# Fitting a minibinder to a strand edge on a bacterial VOC family protein

An exposed β-strand edge poses a double chemical problem: its backbone needs hydrogen-bond partners in the proper register, while the surrounding side chains need a complementary surface. On this target, a bacterial VOC family protein, those side chains mix aromatic, aliphatic and charged groups, so covering a nonpolar patch risks taking water away from a charge.

Target sequence: MSEVIPYLYIKGAAKAIEFYTRAFGARETYARITDGDGRVGHAEITIGASTLMLADEHPEIGVVSPATLGGSHMSFFVAVPDVDDMVKQAVAAGGRLSRPVENKFYGHRAGEITDPFGYRWTLSTKIEDVSEDEVQRRAKEEQKKRAASA

Starting binder, 70 residues: SANEAEEYQQMYIALAFALREAQEKGLTDEEAERVARQTAEDMGFEVKDLKVKRNDEGYFDATIKPRKLQ

Here is the predicted structure of the unmutated complex.
């Protein structure tokens, strides 16, 4: 086993490639195959060092996208040099900031973009080296804060 | 059906790999098209309106109207 490659089914895959290019600097790496009714049958992009495959949905034969399902049950996690810049870029490309960018107790600054096609992207920048013991201590303090606010 | 969806997905993926190999071997558009047609037909698809052309980045793009044969 050398790697896991996600395969995304998308309503509007050609537009999604444009979005991922503008938002995340994606690059299309191999042949794009379109079908006879104008949908993308297969495409491949890279984002950073990772490869993703994608195609248009085909609900008529049971291949559906988050748009057709009404949401996505998963999220992509992307380590980025500057989450604030990446969020700004992704929103400018048409994404929605679905969870605000915040400093998390475990030493990352992170937020979530929901793209126009219904996929979710957690963008994260490491801002502090936090030991395992300190993470656990901070986690207890976060739990106290939530309990006090309830 | 789930079986039908899987067969189309497998055909598209096989076609993408075949065209990647054709690009690496330096095949012409016409040669790559023959490879693509043969790949889809070997998997039980009838192929109409197949067009294969190298894009500005040097990869083969394809348009295909596949129909699964009974």
């Amino acid at each position: 086993m050398s790697e896991v490659i996600p395969y995304l089914y998308i309503k509007g895959a050609a537009k999604a490639i444009e979005f991922y290019t503008r938002a995340f600097g994606a690059r299309e790496t191999y042949a794009r195959i379109t079908d006879g009714d104008g949908r993308v049958g297969h495409a491949e992009i890279t984002i950073g060092a990772s490869t993703l495959m994608l195609a248009d949905e085909h609900p008529e034969i049971g291949v559906v996208s988050p748009a057709t399902l009404g949401g996505s049950h998963m999220s992509f996690f992307v380590a980025v040099p500057d989450v604030d810049d990446m969020v700004k870029q992704a929103v400018a490309a048409g994404g929605r900031l679905s969870r605000p960018v915040e400093n998390k107790f475990y030493g990352h600054r992170a937020g979530e973009i929901t793209d126009p096609f219904g996929y979710r992207w957690t963008l994260s920048t490491k801002i502090e080296d936090v030991s395992e013991d300190e993470v656990q201590r901070r986690a207890k303090e976060e739990q106290k804060k939530r309990a006090a606010s309830a | 059906s789930a079986n039908e969806a899987e067969e189309y997905q497998q055909m598209y993926i096989a076609l993408a790999f075949a065209l990647r190999e054709a690009q690496e071997k330096g095949l012409t558009d016409e040669e790559a098209e023959r490879v693509a047609r043969q790949t889809a037909e070997d998997m039980g698809f009838e192929v109409k309106d197949l067009k294969v052309k190298r894009n500005d980045e040097g990869y083969f793009d394809a348009t295909i109207k596949p129909r699964k044969l009974q």

All structures and outcomes here are computed predictions, and none comes from an assay.

In the starting model, the binder's second strand pairs with the target backbone at R32 and T34. Its first helix lies alongside, reaching from target I61 past H42 to Y30. Each variant is made from the running best and compared with it, beginning with this starting design. Mutations are always in the binder.

## 1. A2→P/L15→I/K48→L

In the helix, A2 grazes target I61 and L15 grazes target I33, while K48 in the first strand has no lasting contact. The combination is predicted to be neutral and is not kept.

P2 and I15 remain marginal contacts, and L48 stays off the interface. Binder I13 and A16 pick up target H42 and I33, respectively, without evident benefit.

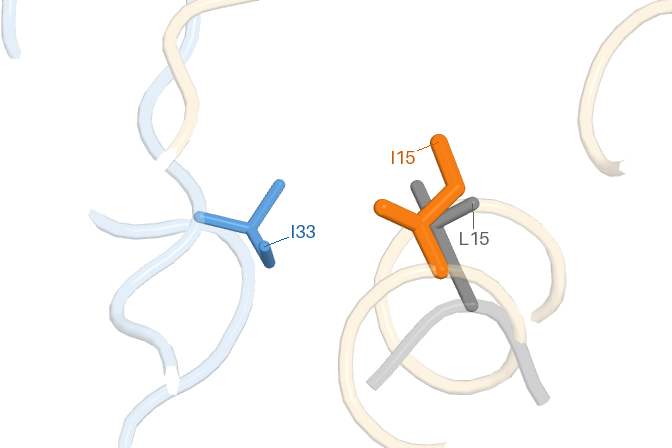
L15→I beside target I33, with the old side chain gray, the new one orange and the target blue. In every panel, a dashed line is a polar contact in that particular model; the text goes by what most predictions agree on, which may be fewer bonds.

## 2. R20→P/A62→Q

Helix residue R20 rests against target Y30 and hydrogen-bonds to it. A62, in the second strand, pairs with the backbone of target R32 and T34 and touches I33. Computed binding goes down sharply.

No reliable pose emerges. Proline may disrupt the helix, and glutamine may crowd the paired strands, but their effects cannot be separated.

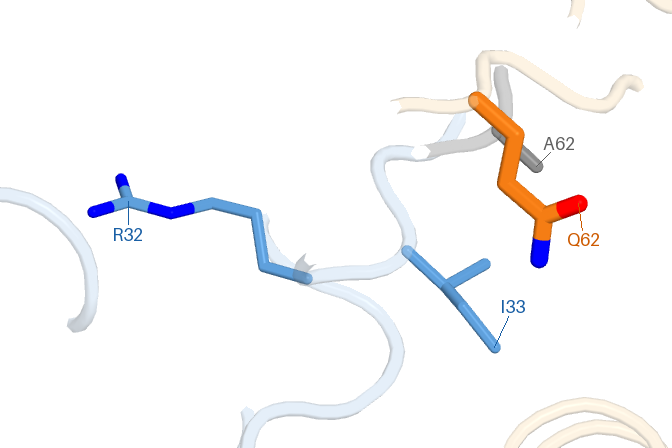
A62→Q with target R32 and I33.

## 3. E4→N/A5→Y/Y12→A

Early in the helix, E4 and A5 lean on target I61, and farther along Y12 covers target I33 and G41. These mutations are predicted to weaken binding.

The binder's placement becomes uncertain. Losing the ring at position 12 or adding bulk at position 5 could be responsible.

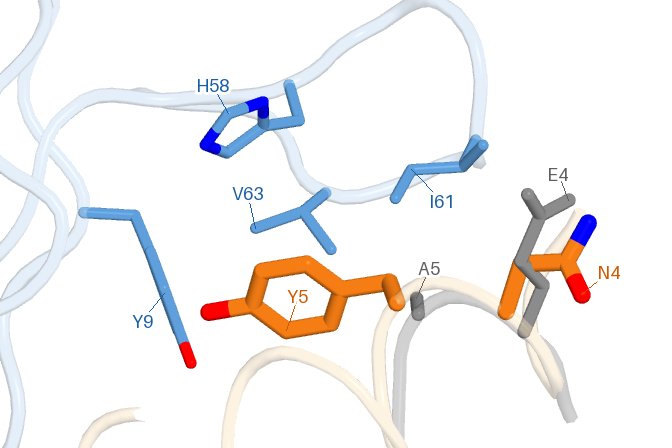
A5→Y and E4→N laid onto the earlier design's pose, with target Y9, H58, I61 and V63.

## 4. A62→D

A62 changes alone, at the point where it pairs with target R32 and T34 and meets I33. The mutation is predicted to be severely damaging.

The complex has no dependable geometry. Aspartate probably puts charge and extra volume into a tight, nonpolar space. A need for a small residue would also fit the glutamine in variant 2.

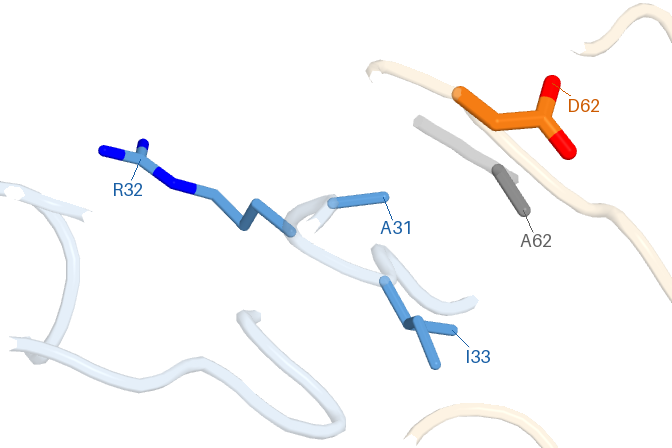
A62→D with target A31, R32 and I33.

## 5. A16→F/E24→K/D56→E

A16, in mid-helix, touches target H42. Neither helix residue E24 nor loop residue D56 has a persistent partner on the target. This variant is predicted to strengthen binding and becomes the running best.

F16 spreads across target Y30, A31, H42 and E44, K24 reaches target Y30, and E56 stays clear. Binder A5 shifts from target I61 to E60, and binder Q23 meets target Y30. Binder E4 and I13 lose target I61 and Y7, respectively, and binder E57 approaches the like-charged target E28. The phenyl ring plausibly fills space that alanine leaves empty, although its contribution is not isolated.

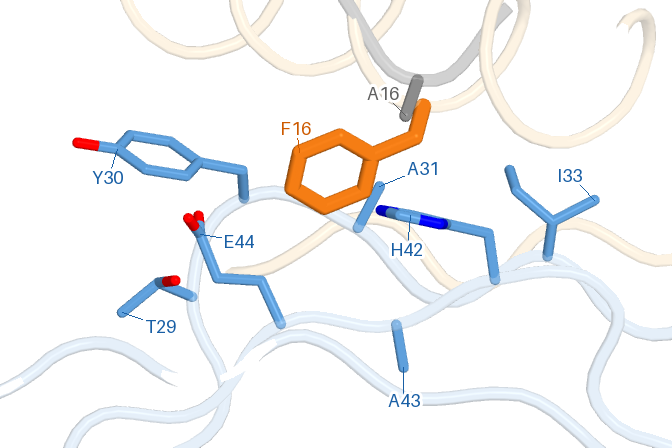
A16→F among target Y30, A31, I33, H42 and E44.

## 6. A5→S/Q23→V

A5 now sits against target E60, while Q23, late in the helix, contacts target Y30 and hydrogen-bonds to its backbone. The pair is predicted to boost binding greatly and is carried forward.

S5 hydrogen-bonds to target E60 and also touches I61. V23 keeps the contact with target Y30 without the hydrogen bond, and binder E57 is no longer close to target E28. A small hydroxyl beside a carboxylate, a nonpolar group beside a ring and reduced repulsion may all contribute.

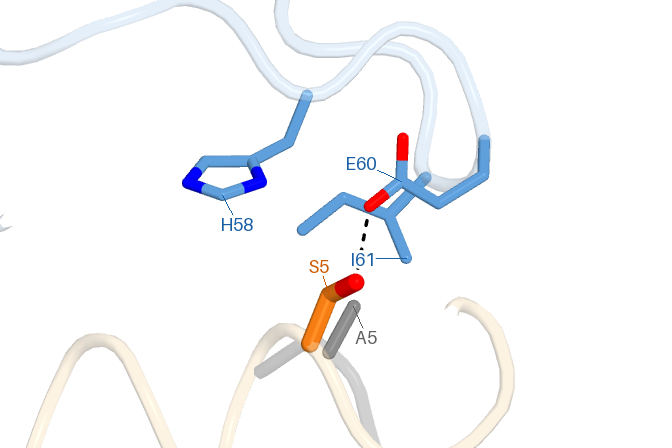
A5→S with target H58, E60 and I61.

## 7. Q9→H/Y12→A/F60→A

Helix residue Q9 brushes target Y9, I61 and V63, and Y12 covers target I33 and G41. F60, in the second strand, pairs with the backbone of target Y30 and R32. The set is predicted to be strongly deleterious.

H9 contacts target Y7 and hydrogen-bonds to target Y9, and both alanines keep their predecessors' partners. Binder I64, however, loses its backbone bond to target G36. Removing two aromatic rings may thin the packing at the interface or within the binder.

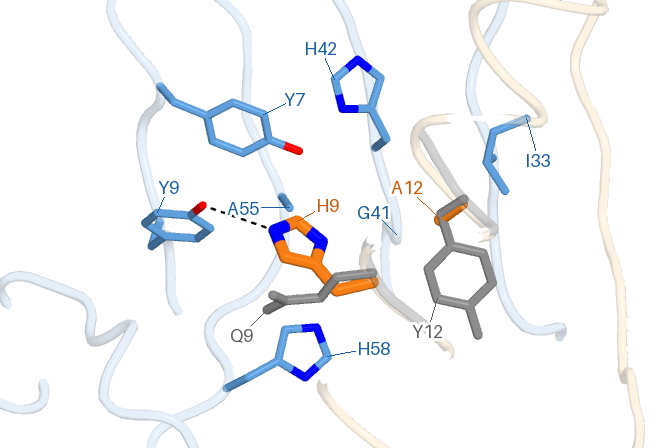
Q9→H and Y12→A with target Y7, Y9, I33, G41 and H42.

## 8. F16→H/R20→I/I64→S

F16 spans target Y30, A31, H42 and E44, and R20 lies against target Y30. I64 continues the strand pairing at target T34 and G36. Together the mutations are predicted to diminish binding greatly.

No trustworthy pose remains to inspect. Polar replacements at 16 and 64 may remove hydrophobic support, though a cost from I20 is also possible.

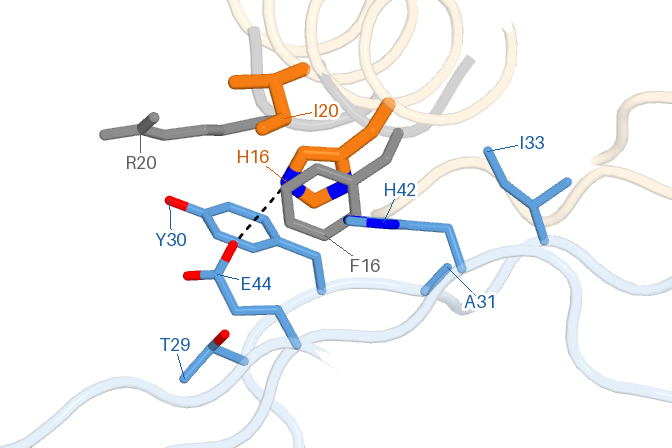
F16→H and R20→I with target Y30, A31, H42 and E44.

## 9. S5→H/Y59→F/F60→M

S5 hydrogen-bonds to target E60. In the second strand, Y59 lies along target E28, T29 and Y30, and F60 pairs with target Y30 and R32. Computed binding goes down.

H5 touches target I61 and V63 but loses E60. F59 extends its contacts to target A31 and R32, and M60 preserves the backbone pairing. The missing serine hydrogen bond or the missing ring at 60 could outweigh the wider contact.

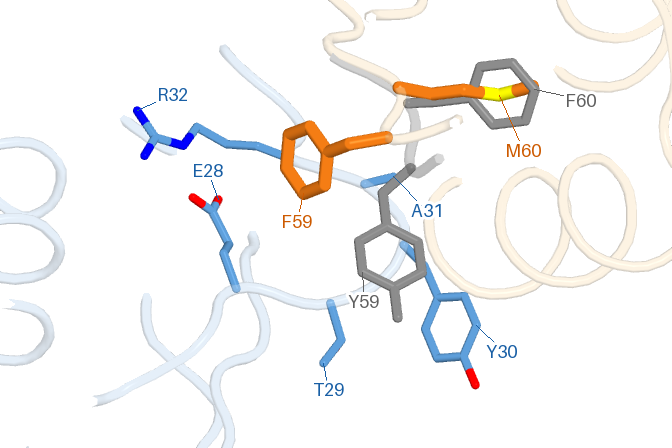
Y59→F and F60→M along target E28 through R32.

## 10. F16→Y/Y59→R/F60→I

F16 covers the patch around target H42 and E44, Y59 lies along target E28 to Y30, and F60 pairs with the target strand. The variant is predicted to be damaging.

Y16 nevertheless adds a hydrogen bond to target E44, R59 forms a salt bridge with target E28, and I60 keeps the pairing while touching target A31. R59 also comes near target R32. That repulsion, or the cost of desolvating polar groups, may exceed what the new bonds return.

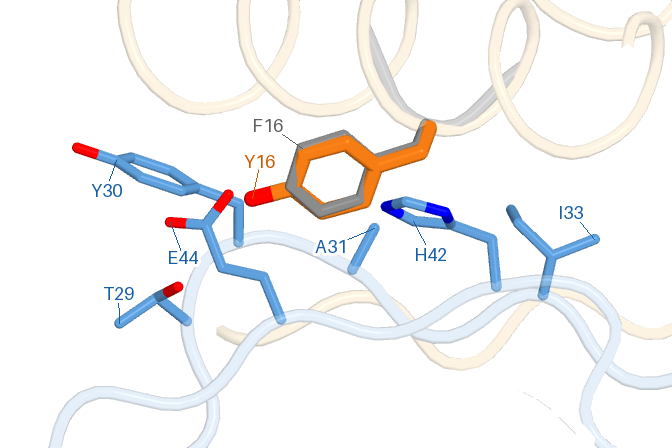
F16→Y with target Y30, A31, H42 and E44.

## 11. E6→Y/K24→E

At opposite ends of the helix, E6 skims target I61 and K24 rests on target Y30. Both changes together are predicted to be tolerated, with no clear gain, so the running best stands.

Y6 and E24 only graze those same partners. Such peripheral positions probably have enough solvent around them to accommodate a ring or a reversed charge.

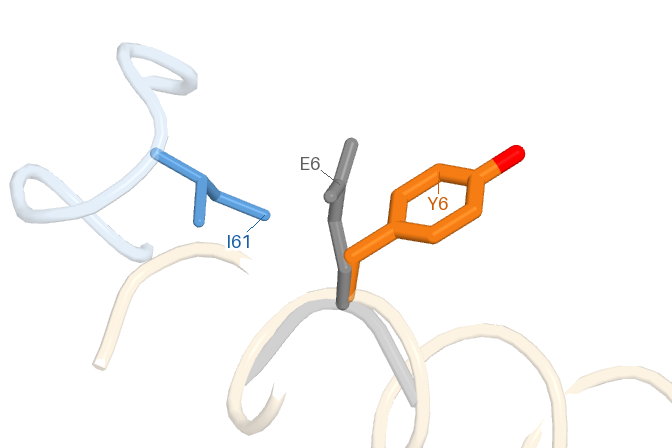
E6→Y beside target I61.

## 12. P66→A

P66, toward the end of the second strand, makes no sustained contact with the target. Its replacement is predicted to be beneficial and joins the running best.

A66 makes none either, so contacts do not explain the gain. Restoring a backbone NH and removing proline's constraint might help the strand settle.

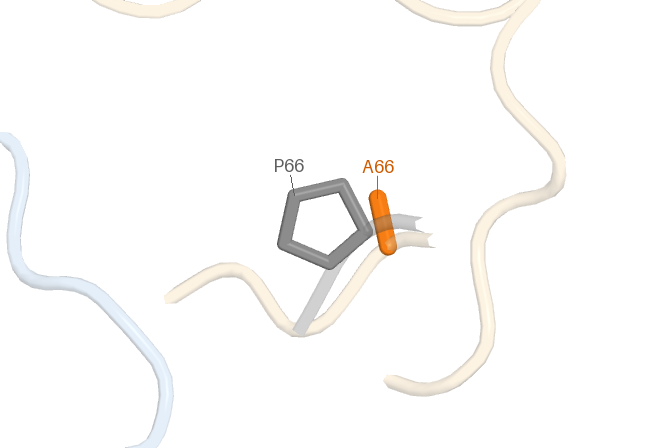
P66→A, with no target residue close enough to be drawn.

## 13. E6→H

In the new running best, E6 lies against target I61. Computed binding is essentially unchanged, and glutamate is retained.

H6 makes the same contact. Together with the tyrosine in variant 11, this suggests that position 6 does not need its negative charge.

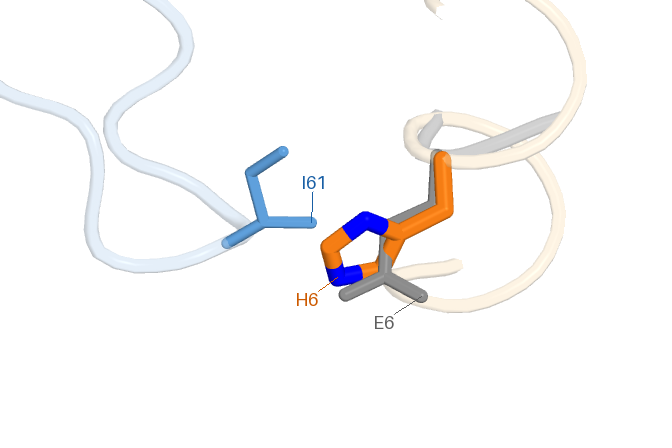
E6→H beside target I61.

## 14. E6→F/F17→Y/I64→L

E6 contacts target I61, helix residue F17 just reaches target M53, and I64 pairs with target T34 and G36. These mutations are predicted to weaken binding substantially.

F6 leaves the interface, Y17 hydrogen-bonds to target E44, and L64 loses the bond to target G36. Binder E4, S5 and Y8 gather on target I61, while S5 loses target E60 and binder F16 loses target A31. The helix appears to shift, perhaps because changes at 17 or 64 alter how it sits against the binder's strands.

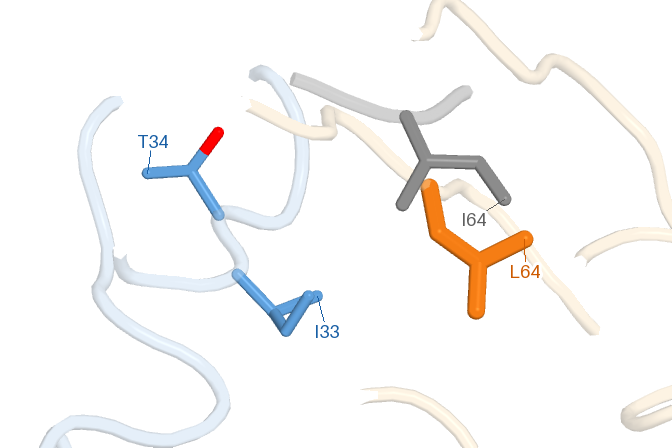
I64→L with target I33 and T34.

## 15. I64→R

I64, whose backbone bonds to target T34 and G36, now changes alone. Computed binding goes down steeply.

R64 keeps those bonds, so the pairing does not account for the loss. A branched, nonpolar side chain may support the strand or the binder's core in a way that a long, charged one cannot. The serine and leucine variants are consistent with a preference for isoleucine, though both carry other mutations.

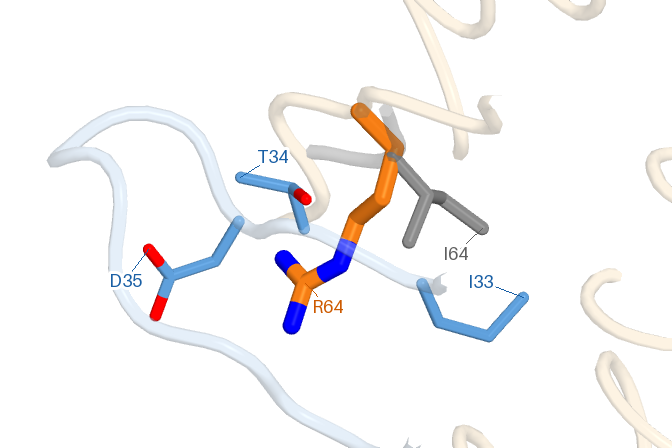
I64→R with target I33, T34 and D35.

## 16. F16→I/Y59→F

F16 contacts target Y30, A31, H42 and E44. Y59 runs along target E28 to A31 and now hydrogen-bonds to E28. The pair is predicted to be highly deleterious.

The binder cannot be placed reliably. Isoleucine may be unable to match the flat ring's coverage, and F59 lacks the hydroxyl that bonds to target E28. Either loss could matter.

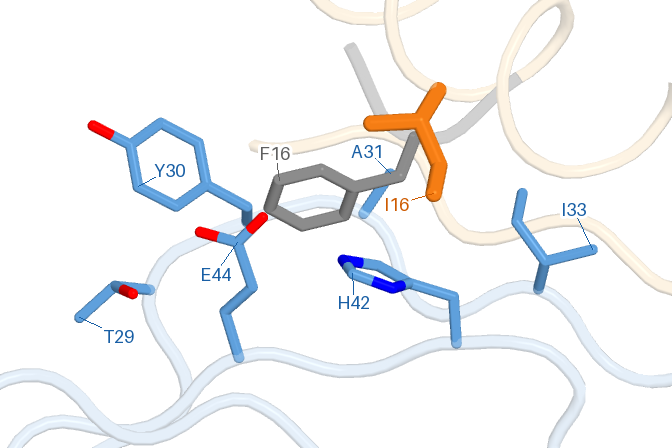
F16→I with target Y30, A31, H42 and E44.

## 17. L15→S/F60→N

L15 rests on target I33, and F60 pairs with the backbone of target Y30 and R32. This variant is predicted to diminish binding severely and is set aside.

No well-defined complex results. Both mutations replace hydrophobic groups with smaller polar ones, which may loosen the interface, the binder's fold or both.

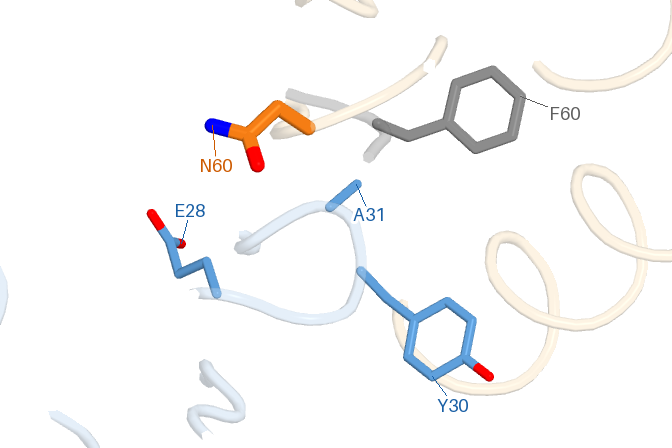
F60→N with target E28, Y30 and A31.

## The resulting design

The overall best is variant 12, which carries A5→S/A16→F/Q23→V/E24→K/D56→E/P66→A. Its predicted binding is far stronger than that of the starting design, and its interface is modelled with confidence.

Final sequence: SANESEEYQQMYIALFFALREAVKKGLTDEEAERVARQTAEDMGFEVKDLKVKRNEEGYFDATIKARKLQ

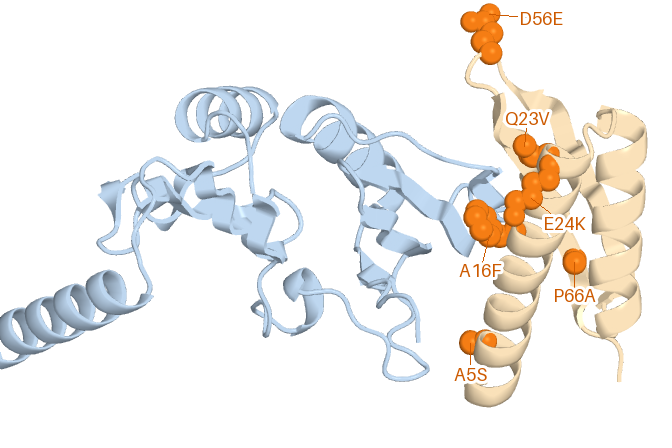
The whole final complex, with the target pale blue, the binder pale orange and side chains that differ from the start as orange spheres.

## What this target wants

The predictions favor a binder strand whose positions 60, 62 and 64 pair with the target backbone from Y30 to G36. Side chains matter even where that pairing survives. Single mutations support small alanine over aspartate at 62, isoleucine over arginine at 64, and alanine over proline at 66. Phenylalanine at 60 and tyrosine at 59, with its hydroxyl toward target E28, are supported only by combined changes.

On the helix, again judging from combined changes, the predictions favor a nonpolar aromatic ring at 16, over target Y30, A31, H42 and E44. They also favor a small hydrogen-bond donor at 5 for target E60 and a compact nonpolar residue at 23 for target Y30. Binder R20 also lies against that tyrosine, while binder Y12 and L15 cover target I33. Positions 6 and 24 appear more permissive.

The changes to avoid are charge at 62 or 64, and probably proline in mid-helix or loss of the aromatic rings at 12, 16 and 60. Variants that add a hydrogen bond to target E44 or a salt bridge to target E28 still lose computed binding, so the predictions favor preserving the strand pairing and its surrounding nonpolar packing over simply adding polar contacts.